# Designing a minibinder for the ribonuclease P protein component

The target is the ribonuclease P protein component from Rickettsiales.

Target sequence: MKILSLKNQKQFDFVNKSGAKKHSTRFIVIYTAKIPDFFLDNISFLAFGMKVSRRYSKKAVIRNKVKRRIRHVMSLLSNDDTVNILNKSIIVIPKNGFDKANFAELYNDFKRVFSFGTVPAPESLKSYY

Starting binder: DNKLLTEEEKQDILELYQEMRELNKASGRKIKSYDEFRDEVRSKNLTDKEKDKLEMENAEKIVKIMKEQQ

Predicted starting complex, target first:
């Protein structure tokens, strides 16, 4: 699956207007299965953008950490057969506390939003480290 | 080159260390000390790209373990 970025305001606006919102404890996802004209030449893709603004945190180190975590989750989900993100256009918006969650918790939260079921994080991967 | 770390930088390094320690413990690998890890991060002048690479490698291992345990 090829991972594409939302690159401009028109692409973000398309997803905002045509997408369904789903809330999780730590984030909001806006997603659509509509294929906008700017992606028509692509097959088997995931397009995503993120909104990690100064309203989320004034500290760039925290915003950059959150952006890295979102990218890692989406990249790994693109290879996960239990989720339905093929040919979706997606916006991810972190909520307060996103930066405090460990990776396993985040991964399972995102799987819940995009899948047919959820799997609890294994206790051996509950990293408070 | 011993630049003072901000509190956010200290927290970022600590979280990365804790994640790597847990993964090394789960795989039976030797666990380096926090001081040793912190000094490696500082001496290598890790950029956001280098942190991204290490974090992605850890994330891949976490997902692999999760899938194995189901």
């Amino acid at each position: 699956m090829k991972i594409l970025s939302l690159k401009n305001q028109k692409q973000f606006d398309f997803v905002n207007k045509s997408g369904a919102k789903k809330h999780s404890t730590r984030f909001i996802v806006i997603y659509t299965a509509k294929i906008p004209d700017f992606f028509l030449d692509n097959i088997s893709f995931l397009a995503f953008g993120m909104k990690v603004s100064r309203r989320y945190s004034k500290k760039a180190v925290i915003r950059n950490k959150v952006k890295r975590r979102i990218r890692h989750v989406m990249s790994l989900l693109s290879n996960d057969d239990t989720v339905n993100i093929l040919n979706k256009s997606i916006i991810v918006i972190p909520k307060n506390g996103f930066d405090k969650a460990n990776f396993a918790e985040l991964y399972n939260d995102f799987k819940r939003v995009f899948s047919f079921g959820t799997v609890p994080a294994p206790e051996s991967l509950k990293s408070y480290y | 080159d011993n630049k003072l770390l901000t509190e956010e930088e200290k927290q970022d390094i600590l979280e990365l260390y804790q994640e790597m320690r847990e993964l090394n413990k789960a795989s039976g690998r030797k666990i380096k000390s926090y001081d040793e890890f912190r000094d490696e991060v500082r001496s290598k002048n890790l950029t956001d790209k280098e942190k991204d690479k290490l974090e992605m490698e850890n994330a891949e291992k976490i997902v692999k373990i999760m899938k194995e345990q189901q």

All structures and binding outcomes here are predictions from computer models of the complex, and none has been measured.

## Lysine in place of Arg38, glutamine in place of Glu60

Is this mutant predicted to be a poorer binder than the starting design?

Result: No, a better one, and it becomes the working design, on which further changes are made. Position 38, in binder helix 2, makes no lasting contact before or after. Position 60, in helix 3, only grazes target Leu76 with either side chain. Removing a charge beside a leucine may help, but the contacts do not explain the gain.

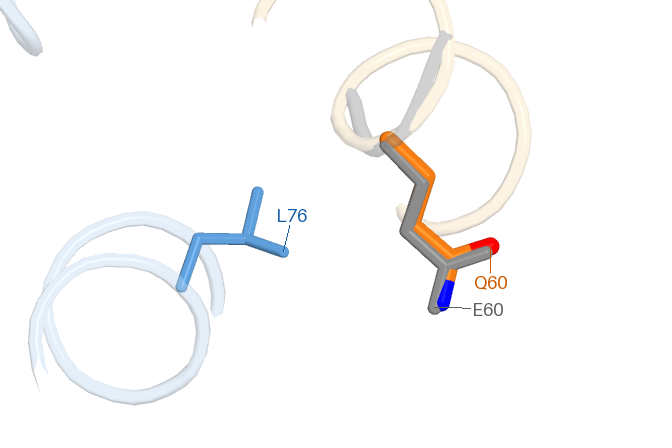
Glutamine (orange) in place of Glu60 (gray), with target Leu76 (blue). Throughout, dashed lines are the polar contacts of just the one model drawn; the text goes by what most predictions agree on, which may be fewer bonds.

## Valine in place of Ile31, leucine in place of Asn58

True or false: this mutant is predicted to bind less tightly than the working design.

Result: False; it is modelled to bind more tightly, and both changes are kept. Neither loop position 31 nor position 58 in helix 3 holds the target, so the effect is probably indirect. The binder shifts: its Asp12 and Leu16 gain contacts with target Arg69, while its Glu8 leaves target Lys59 and Ile62.

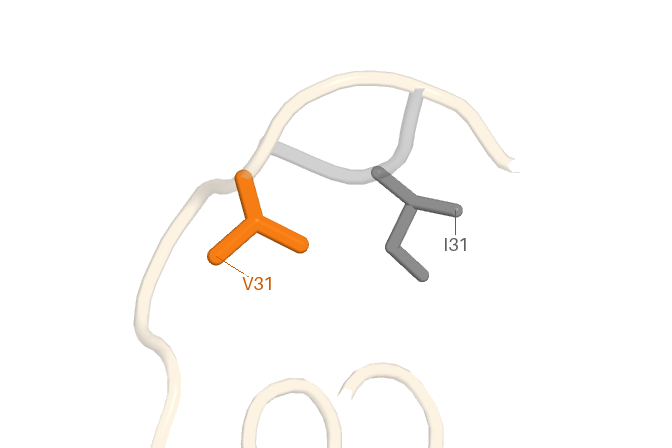
Valine in place of Ile31, with the earlier binder superimposed on the new pose.

## Glutamate in place of Val63, arginine in place of Lys67

If we make these helix 3 changes, do we lose predicted affinity?

Result: Yes, it falls sharply. Val63 rests against target Phe103 and Tyr107, and binder Lys67 forms a salt bridge with target Asp80. The mutant sits differently, with glutamate grazing target Val61 and arginine finding no partner. The aromatic patch probably disfavors a charge, though either change could be responsible.

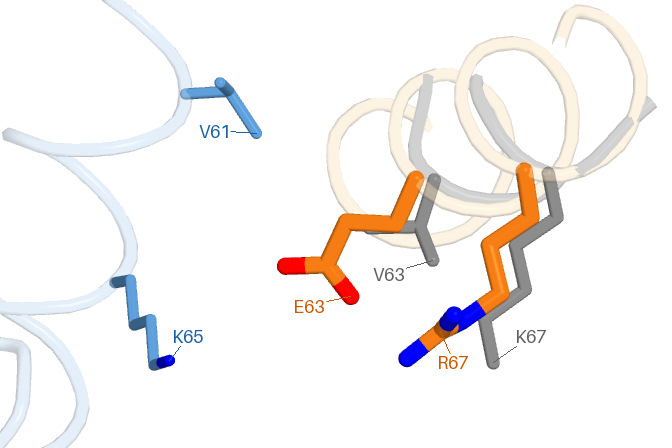
Glutamate and arginine in place of Val63 and Lys67, binders superimposed, with target Val61 and Lys65.

## Methionine in place of Leu16, aspartate in place of Glu19, arginine in place of Glu55

Is this mutant a poorer binder in the model?

Result: Yes, far poorer. In helix 1, methionine loses Leu16's packing against target Arg69 and Phe103. Glu19 hydrogen-bonds to the backbone of target Phe103 and Ala104, whereas the shorter aspartate pairs with Arg69. In helix 3, Glu55's salt bridges to target Arg68 and Arg69 give way to a positive charge beside Arg68, which probably repels it.

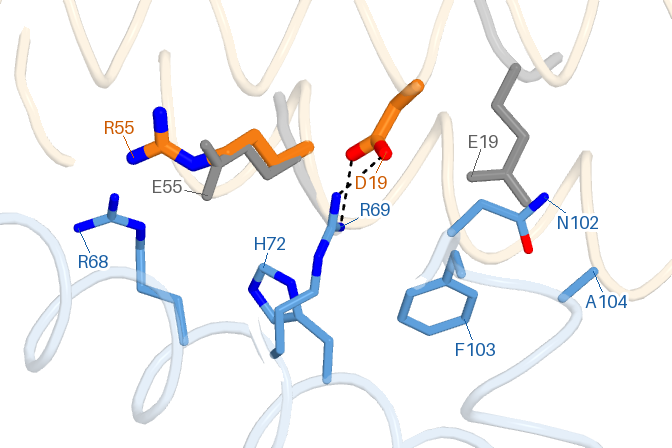
Arginine and aspartate in place of Glu55 and Glu19, with target Arg68, Arg69, Phe103 and Ala104.

## Proline in place of Glu55, valine in place of Ala59

True or false: this pair weakens predicted binding.

Result: True, and greatly. Glu55's salt bridges and Ala59's contact with target Phe103 are replaced by another binding arrangement, with both new residues against target Arg71. Proline may distort helix 3, and branched valine may not fit where alanine does.

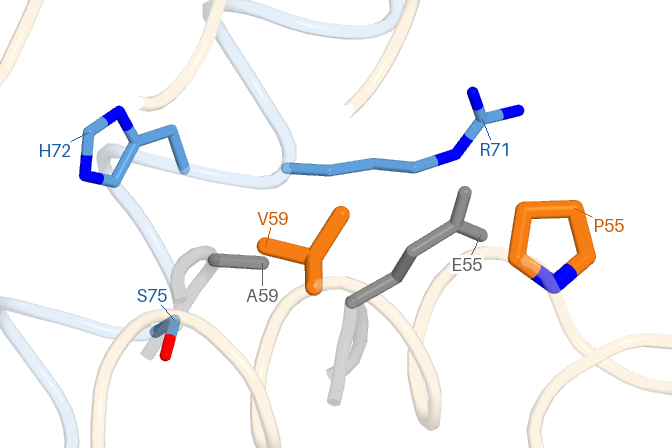
Proline and valine in place of Glu55 and Ala59, binders superimposed, with target Arg71, His72 and Ser75.

## Tyrosine in place of both Asp12 and Met66

Do two tyrosines cost us predicted affinity?

Result: Yes, it falls. In helix 1, Tyr12 still lies against target Lys65 but cannot reproduce aspartate's salt bridge to target Arg68. In helix 3, Tyr66 keeps methionine's contact with target Ala104 and adds Asn108. The lost charge pairing may outweigh the extra packing.

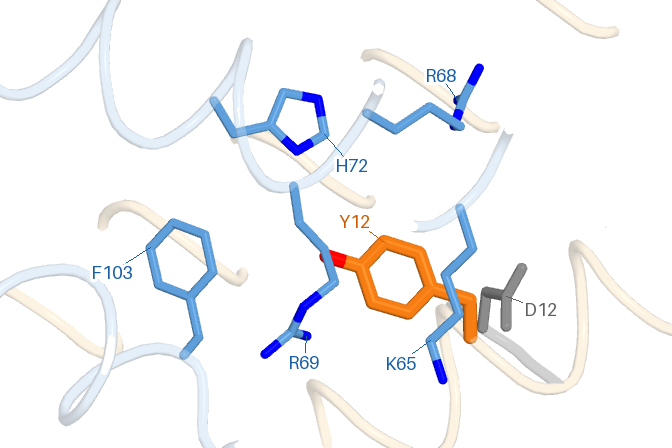
Tyrosine in place of Asp12, with target Lys65, Arg68 and Arg69.

## Tryptophan in place of Asp12, isoleucine in place of Met66

Should we expect a poorer binder from this mutant?

Result: Yes, the prediction is far poorer. Tryptophan merely brushes target Arg68, Asp12's salt-bridge partner, and nearby binder Leu16 loses its packing. Ile66 extends the contact with target Ala104 to Tyr107 and Asn108, so the disturbance along helix 1 seems the likelier cause.

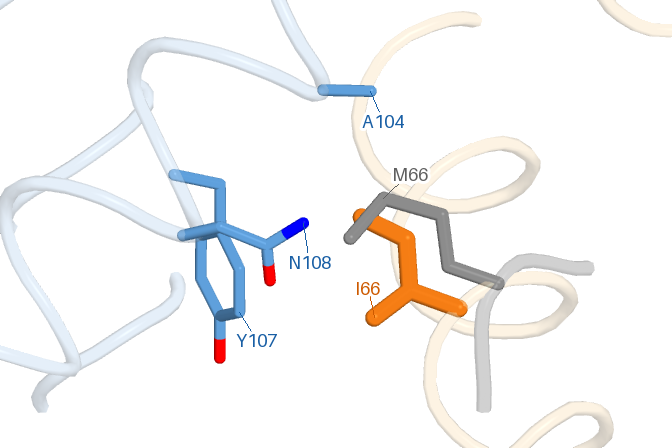
Isoleucine in place of Met66, with target Ala104, Tyr107 and Asn108.

## Glutamine in place of Leu16, tryptophan in place of Glu55

True or false: modelled binding is looser with these changes.

Result: True, by a wide margin. The mutant cannot be placed reliably, so its contacts are unknown. Plausibly, polar glutamine suits target Phe103 less well than leucine, and neutral tryptophan cannot replace Glu55's attraction to target Arg68 and Arg69.

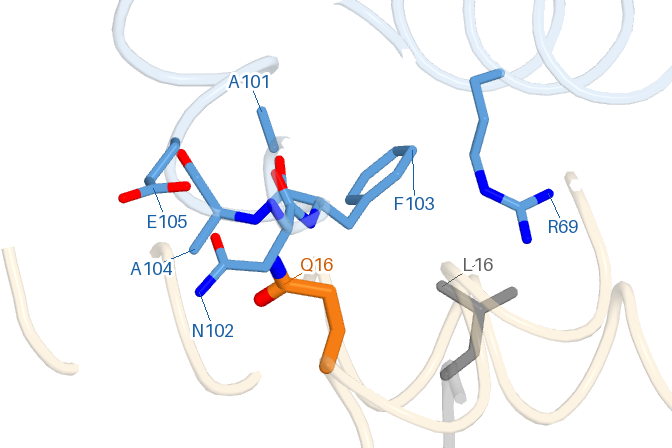
Glutamine in place of Leu16, overlaid on the earlier pose, with target Arg69 and Phe103.

## Glutamate in place of Lys51, arginine in place of Lys67

If we change these two lysines, does computed affinity drop?

Result: Yes, steeply. Lys51, in helix 3, lies against the like charge of target Arg68, yet glutamate forms no salt bridge there. The binder docks differently, with Glu51 skimming the target's own Lys67, and binder position 67 loses its bridge to target Asp80. Simple charge matching does not explain this result.

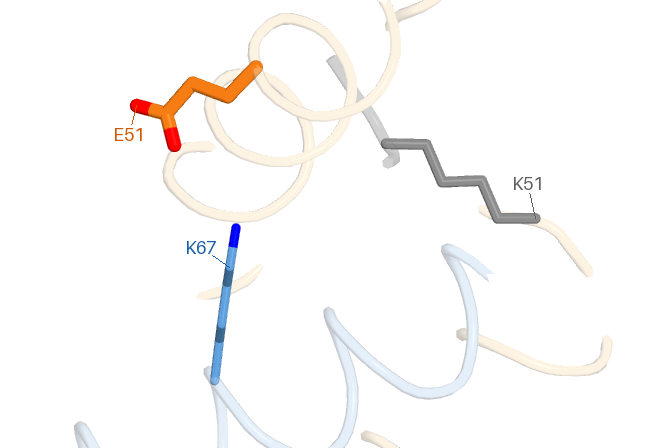
Glutamate in place of Lys51, binders superimposed, with target Lys67.

## Tyrosine in place of Asp12, arginine in place of Glu19, glutamine in place of Asp52

Is this mutant computed to be a poorer binder?

Result: Yes, much poorer. Its position on the target is uncertain. In the working design, Asp12 pairs with target Arg68, Glu19 bonds to the target backbone, and Asp52 in helix 3 hydrogen-bonds to target His72. Removing these acids together probably leaves a poor match for a positively charged surface.

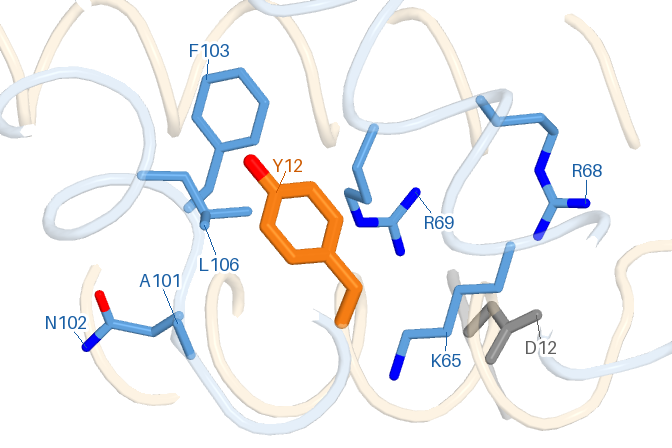
Tyrosine in place of Asp12, overlaid on the earlier pose, with target Lys65, Arg68 and Arg69.

## Glycine in place of Ala26, lysine in place of Asp48, glutamine in place of Lys51

True or false: this mutant is expected to bind less tightly.

Result: False; predicted binding tightens, and all three changes enter the working design. Glutamine keeps Lys51's packing against target Arg68 without the positive charge, which may relieve repulsion. Loop position 26 stays out of contact, and position 48, previously free, just reaches target Asn64. Farther along helix 3, binder Met66 and Lys67 gain packing against target Tyr107. No single change can be given the credit.

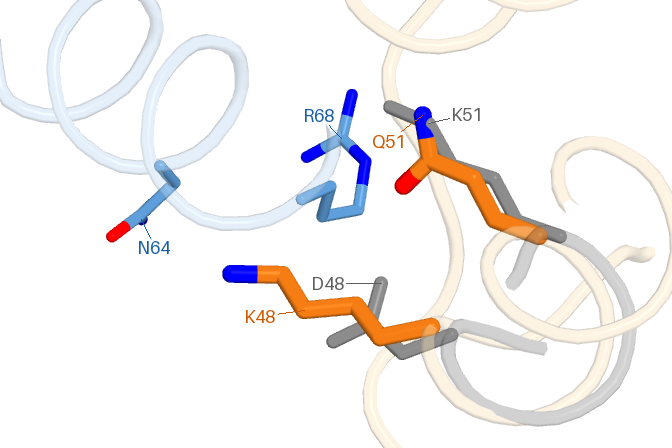
Glutamine and lysine in place of Lys51 and Asp48, with target Asn64 and Arg68.

## Leucine in place of Lys48, aspartate in place of Gln51

Do we give up predicted affinity with this pair?

Result: Yes, a great deal. Leucine loses the light touch on target Asn64, and aspartate loses glutamine's packing against target Arg68. Binder Asp52 also loses its salt bridge to target Arg71. Aspartate may be too short, but the longer glutamate also appears in a weaker modelled binder, so length may not be the whole explanation.

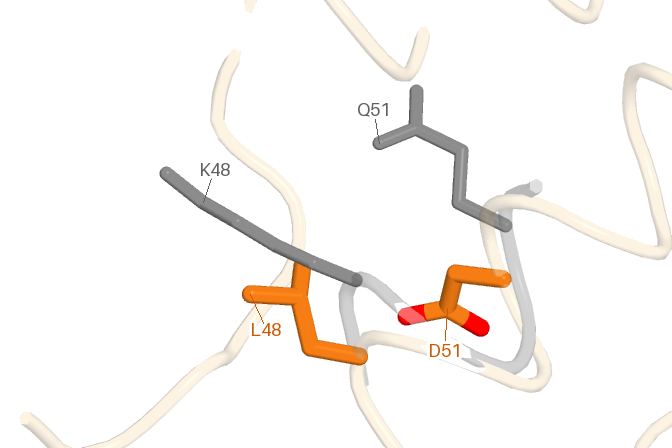
Aspartate and leucine in place of Gln51 and Lys48, with the binders superimposed.

## Leucine in place of both Glu8 and Glu19, glutamine in place of Met66

Does the model make this mutant a poorer binder?

Result: Yes, far poorer. Position 8, in helix 1, loses contact with target Val61. Leu19 still meets target Phe103, but its side chain cannot make glutamate's hydrogen bonds. Gln66 trades methionine's packing on target Ala104, Tyr107 and Asn108 for a hydrogen bond to Asn108, apparently too little compensation.

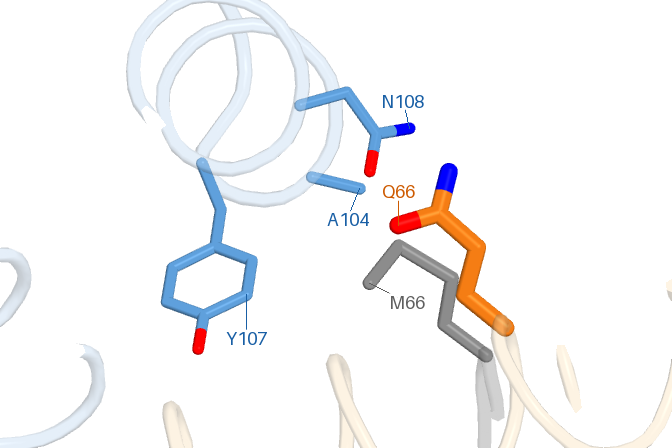
Glutamine in place of Met66, with target Ala104, Tyr107 and Asn108.

## Tryptophan in place of Leu16, valine in place of Glu19, isoleucine in place of Val63

True or false: these changes loosen predicted binding.

Result: True, it weakens. Ile63 preserves valine's contacts with target Phe103 and Tyr107. Positions 16 and 19, which both meet Phe103 in the working design, disengage from the target. Tryptophan may be too bulky, and valine lacks glutamate's reach and hydrogen-bond acceptors.

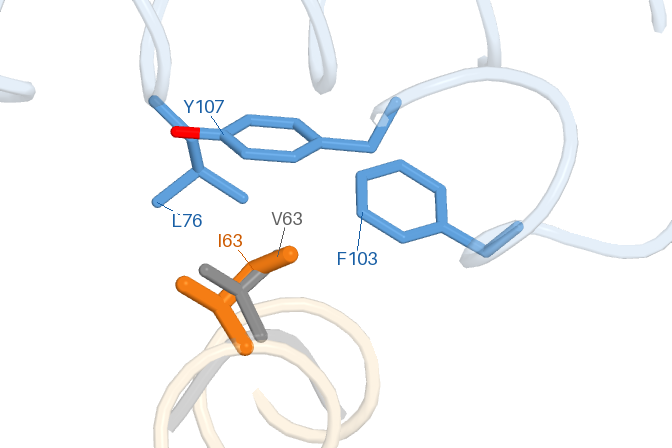
Isoleucine in place of Val63, with target Leu76, Phe103 and Tyr107.

## Phenylalanine in place of Leu16, aspartate in place of Met56

If we make this mutant, does modelled affinity suffer?

Result: Yes, it declines. Phenylalanine keeps leucine's partners and adds target His72. Met56, in helix 3, covers target His72, Ser75 and Leu76, whereas aspartate only skims the first two. The binder shifts, and its Asp52 loses the hydrogen bond to His72. A short, charged residue may suit this partly nonpolar patch poorly.

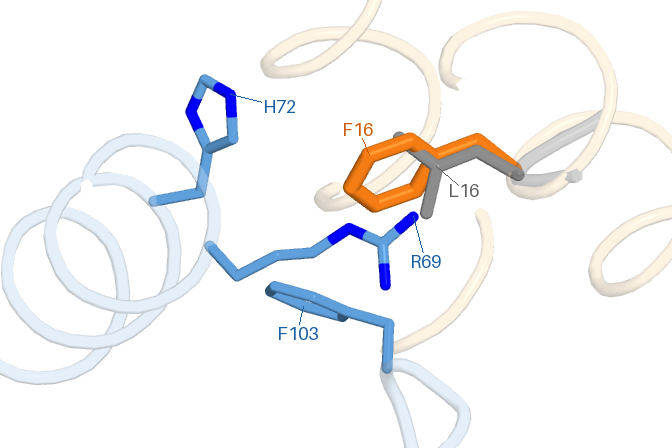
Phenylalanine in place of Leu16, with target Arg69, His72 and Phe103.

## Arginine in place of both Glu19 and Met56, tyrosine in place of Asp52

Is a poorer binder predicted here?

Result: Yes, a much poorer one. No dependable arrangement of the complex emerges. The changes remove the acids that hold the target backbone at Phe103 and Ala104 and pair with target Arg71, along with Met56's nonpolar side chain. The added arginines are probably repelled by the target's own.

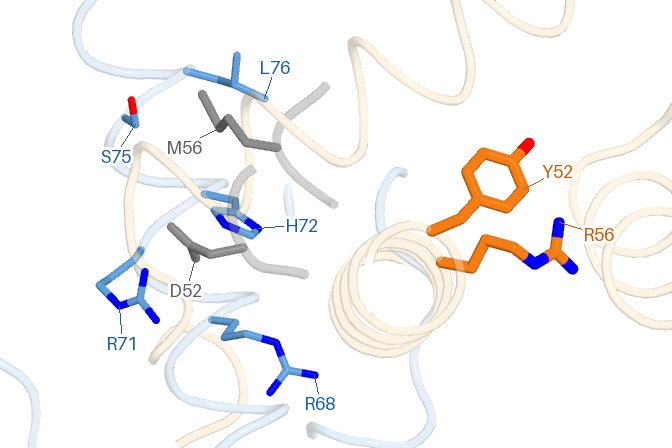
Tyrosine and arginine in place of Asp52 and Met56, overlaid on the earlier pose, with target Arg71, His72 and Leu76.

## Serine in place of Met56, valine in place of Gln60

True or false: this mutant binds less tightly in the model.

Result: False; predicted binding is roughly equal, and the working design stays unchanged. Of methionine's partners, serine keeps only target His72. Val60 packs against target Leu76 as glutamine does, and binder Val63 joins it, perhaps compensating. Position 56 apparently need not be large in this combination.

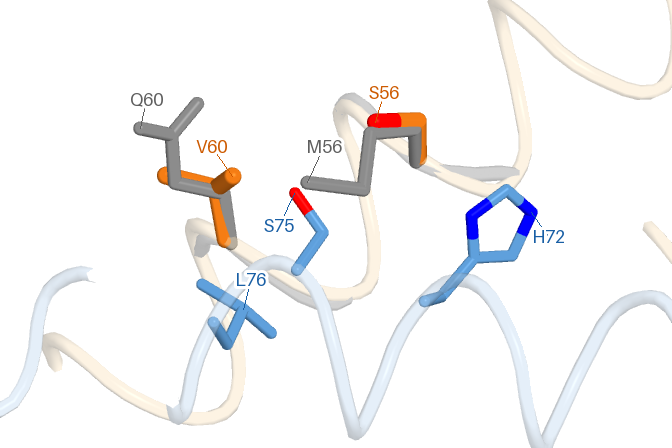
Serine and valine in place of Met56 and Gln60, with target His72, Ser75 and Leu76.

## Threonine in place of Asp52, tryptophan in place of Met66

Do these changes cost computed affinity?

Result: No, it stays about level, though neither is carried forward. Threonine gives up the salt bridge to target Arg71 and the hydrogen bond to target His72, but binder Glu55 now bonds to His72, which may offset the loss. Tryptophan retains methionine's partners, suggesting that position 66 has room for bulk.

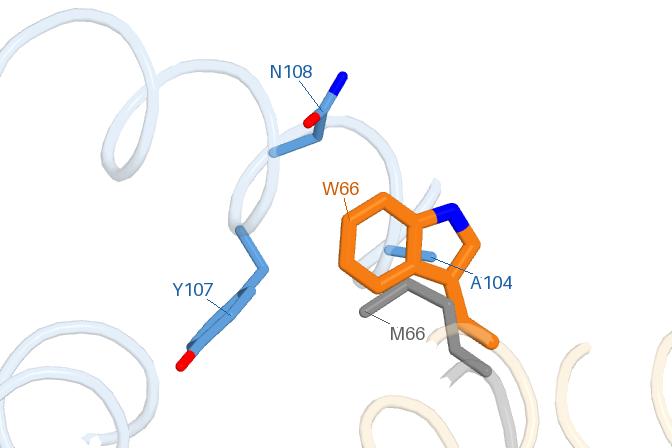
Tryptophan in place of Met66, with target Ala104, Tyr107 and Asn108.

## Glycine in place of Glu19, lysine in place of Glu55, alanine in place of Val63

Is this mutant expected to be a poorer binder?

Result: Yes, far poorer. Its placement is too uncertain to read contacts from. Glycine removes the side chain that bonds to the target backbone, lysine reverses the charge facing target Arg68 and Arg69, and alanine offers less surface to target Phe103 and Tyr107. Any of these could contribute.

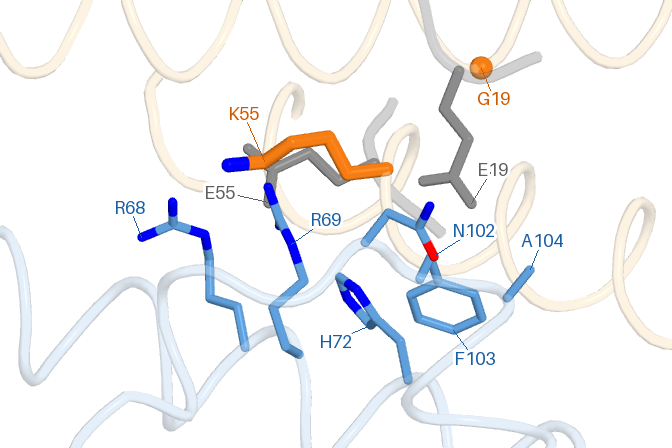
Glycine and lysine in place of Glu19 and Glu55, overlaid on the earlier pose, with target Arg68, Arg69 and Phe103.

## What does this target want from a binder?

The best design overall carries Gly26, Val31, Lys38, Lys48, Gln51, Leu58 and Gln60. It is predicted to bind far better than the start, and its interface is modelled with confidence.

Final binder: DNKLLTEEEKQDILELYQEMRELNKGSGRKVKSYDEFKDEVRSKNLTKKEQDKLEMELAQKIVKIMKEQQ

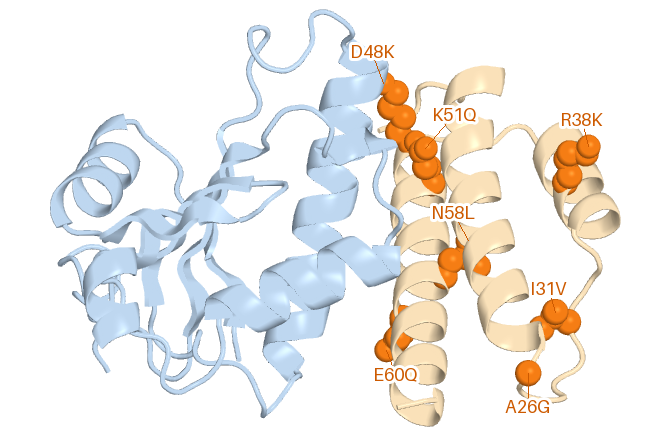
The final complex, with the target pale blue, the binder pale orange and side chains that differ from the start as orange spheres.

Every mutant combines changes, so lessons about single positions are inferences, and some gains arise without new contacts at the changed residues.

Binder helices 1 and 3 carry the interface. The predictions favor acidic Asp12 and Glu55 facing target Arg68 and Arg69, with Glu15 pairing with target Lys65. They also favor Glu19, whose side chain reaches the backbone of target Phe103 and Ala104. At binder position 51, neutral glutamine appears preferable to either charge.

Around target Phe103, Ala104 and Tyr107, the predictions favor nonpolar packing from binder Leu16, Ala59, Ile62, Val63 and Met66, with Lys67 bridging to target Asp80 alongside. Binder positions 52, 56, 60 and 66 allow some variation in the pairs tried.

The models argue against positive charge at binder positions 19 and 55, aromatic residues at 12, acids at 51, 56 and 63, and proline within helix 3.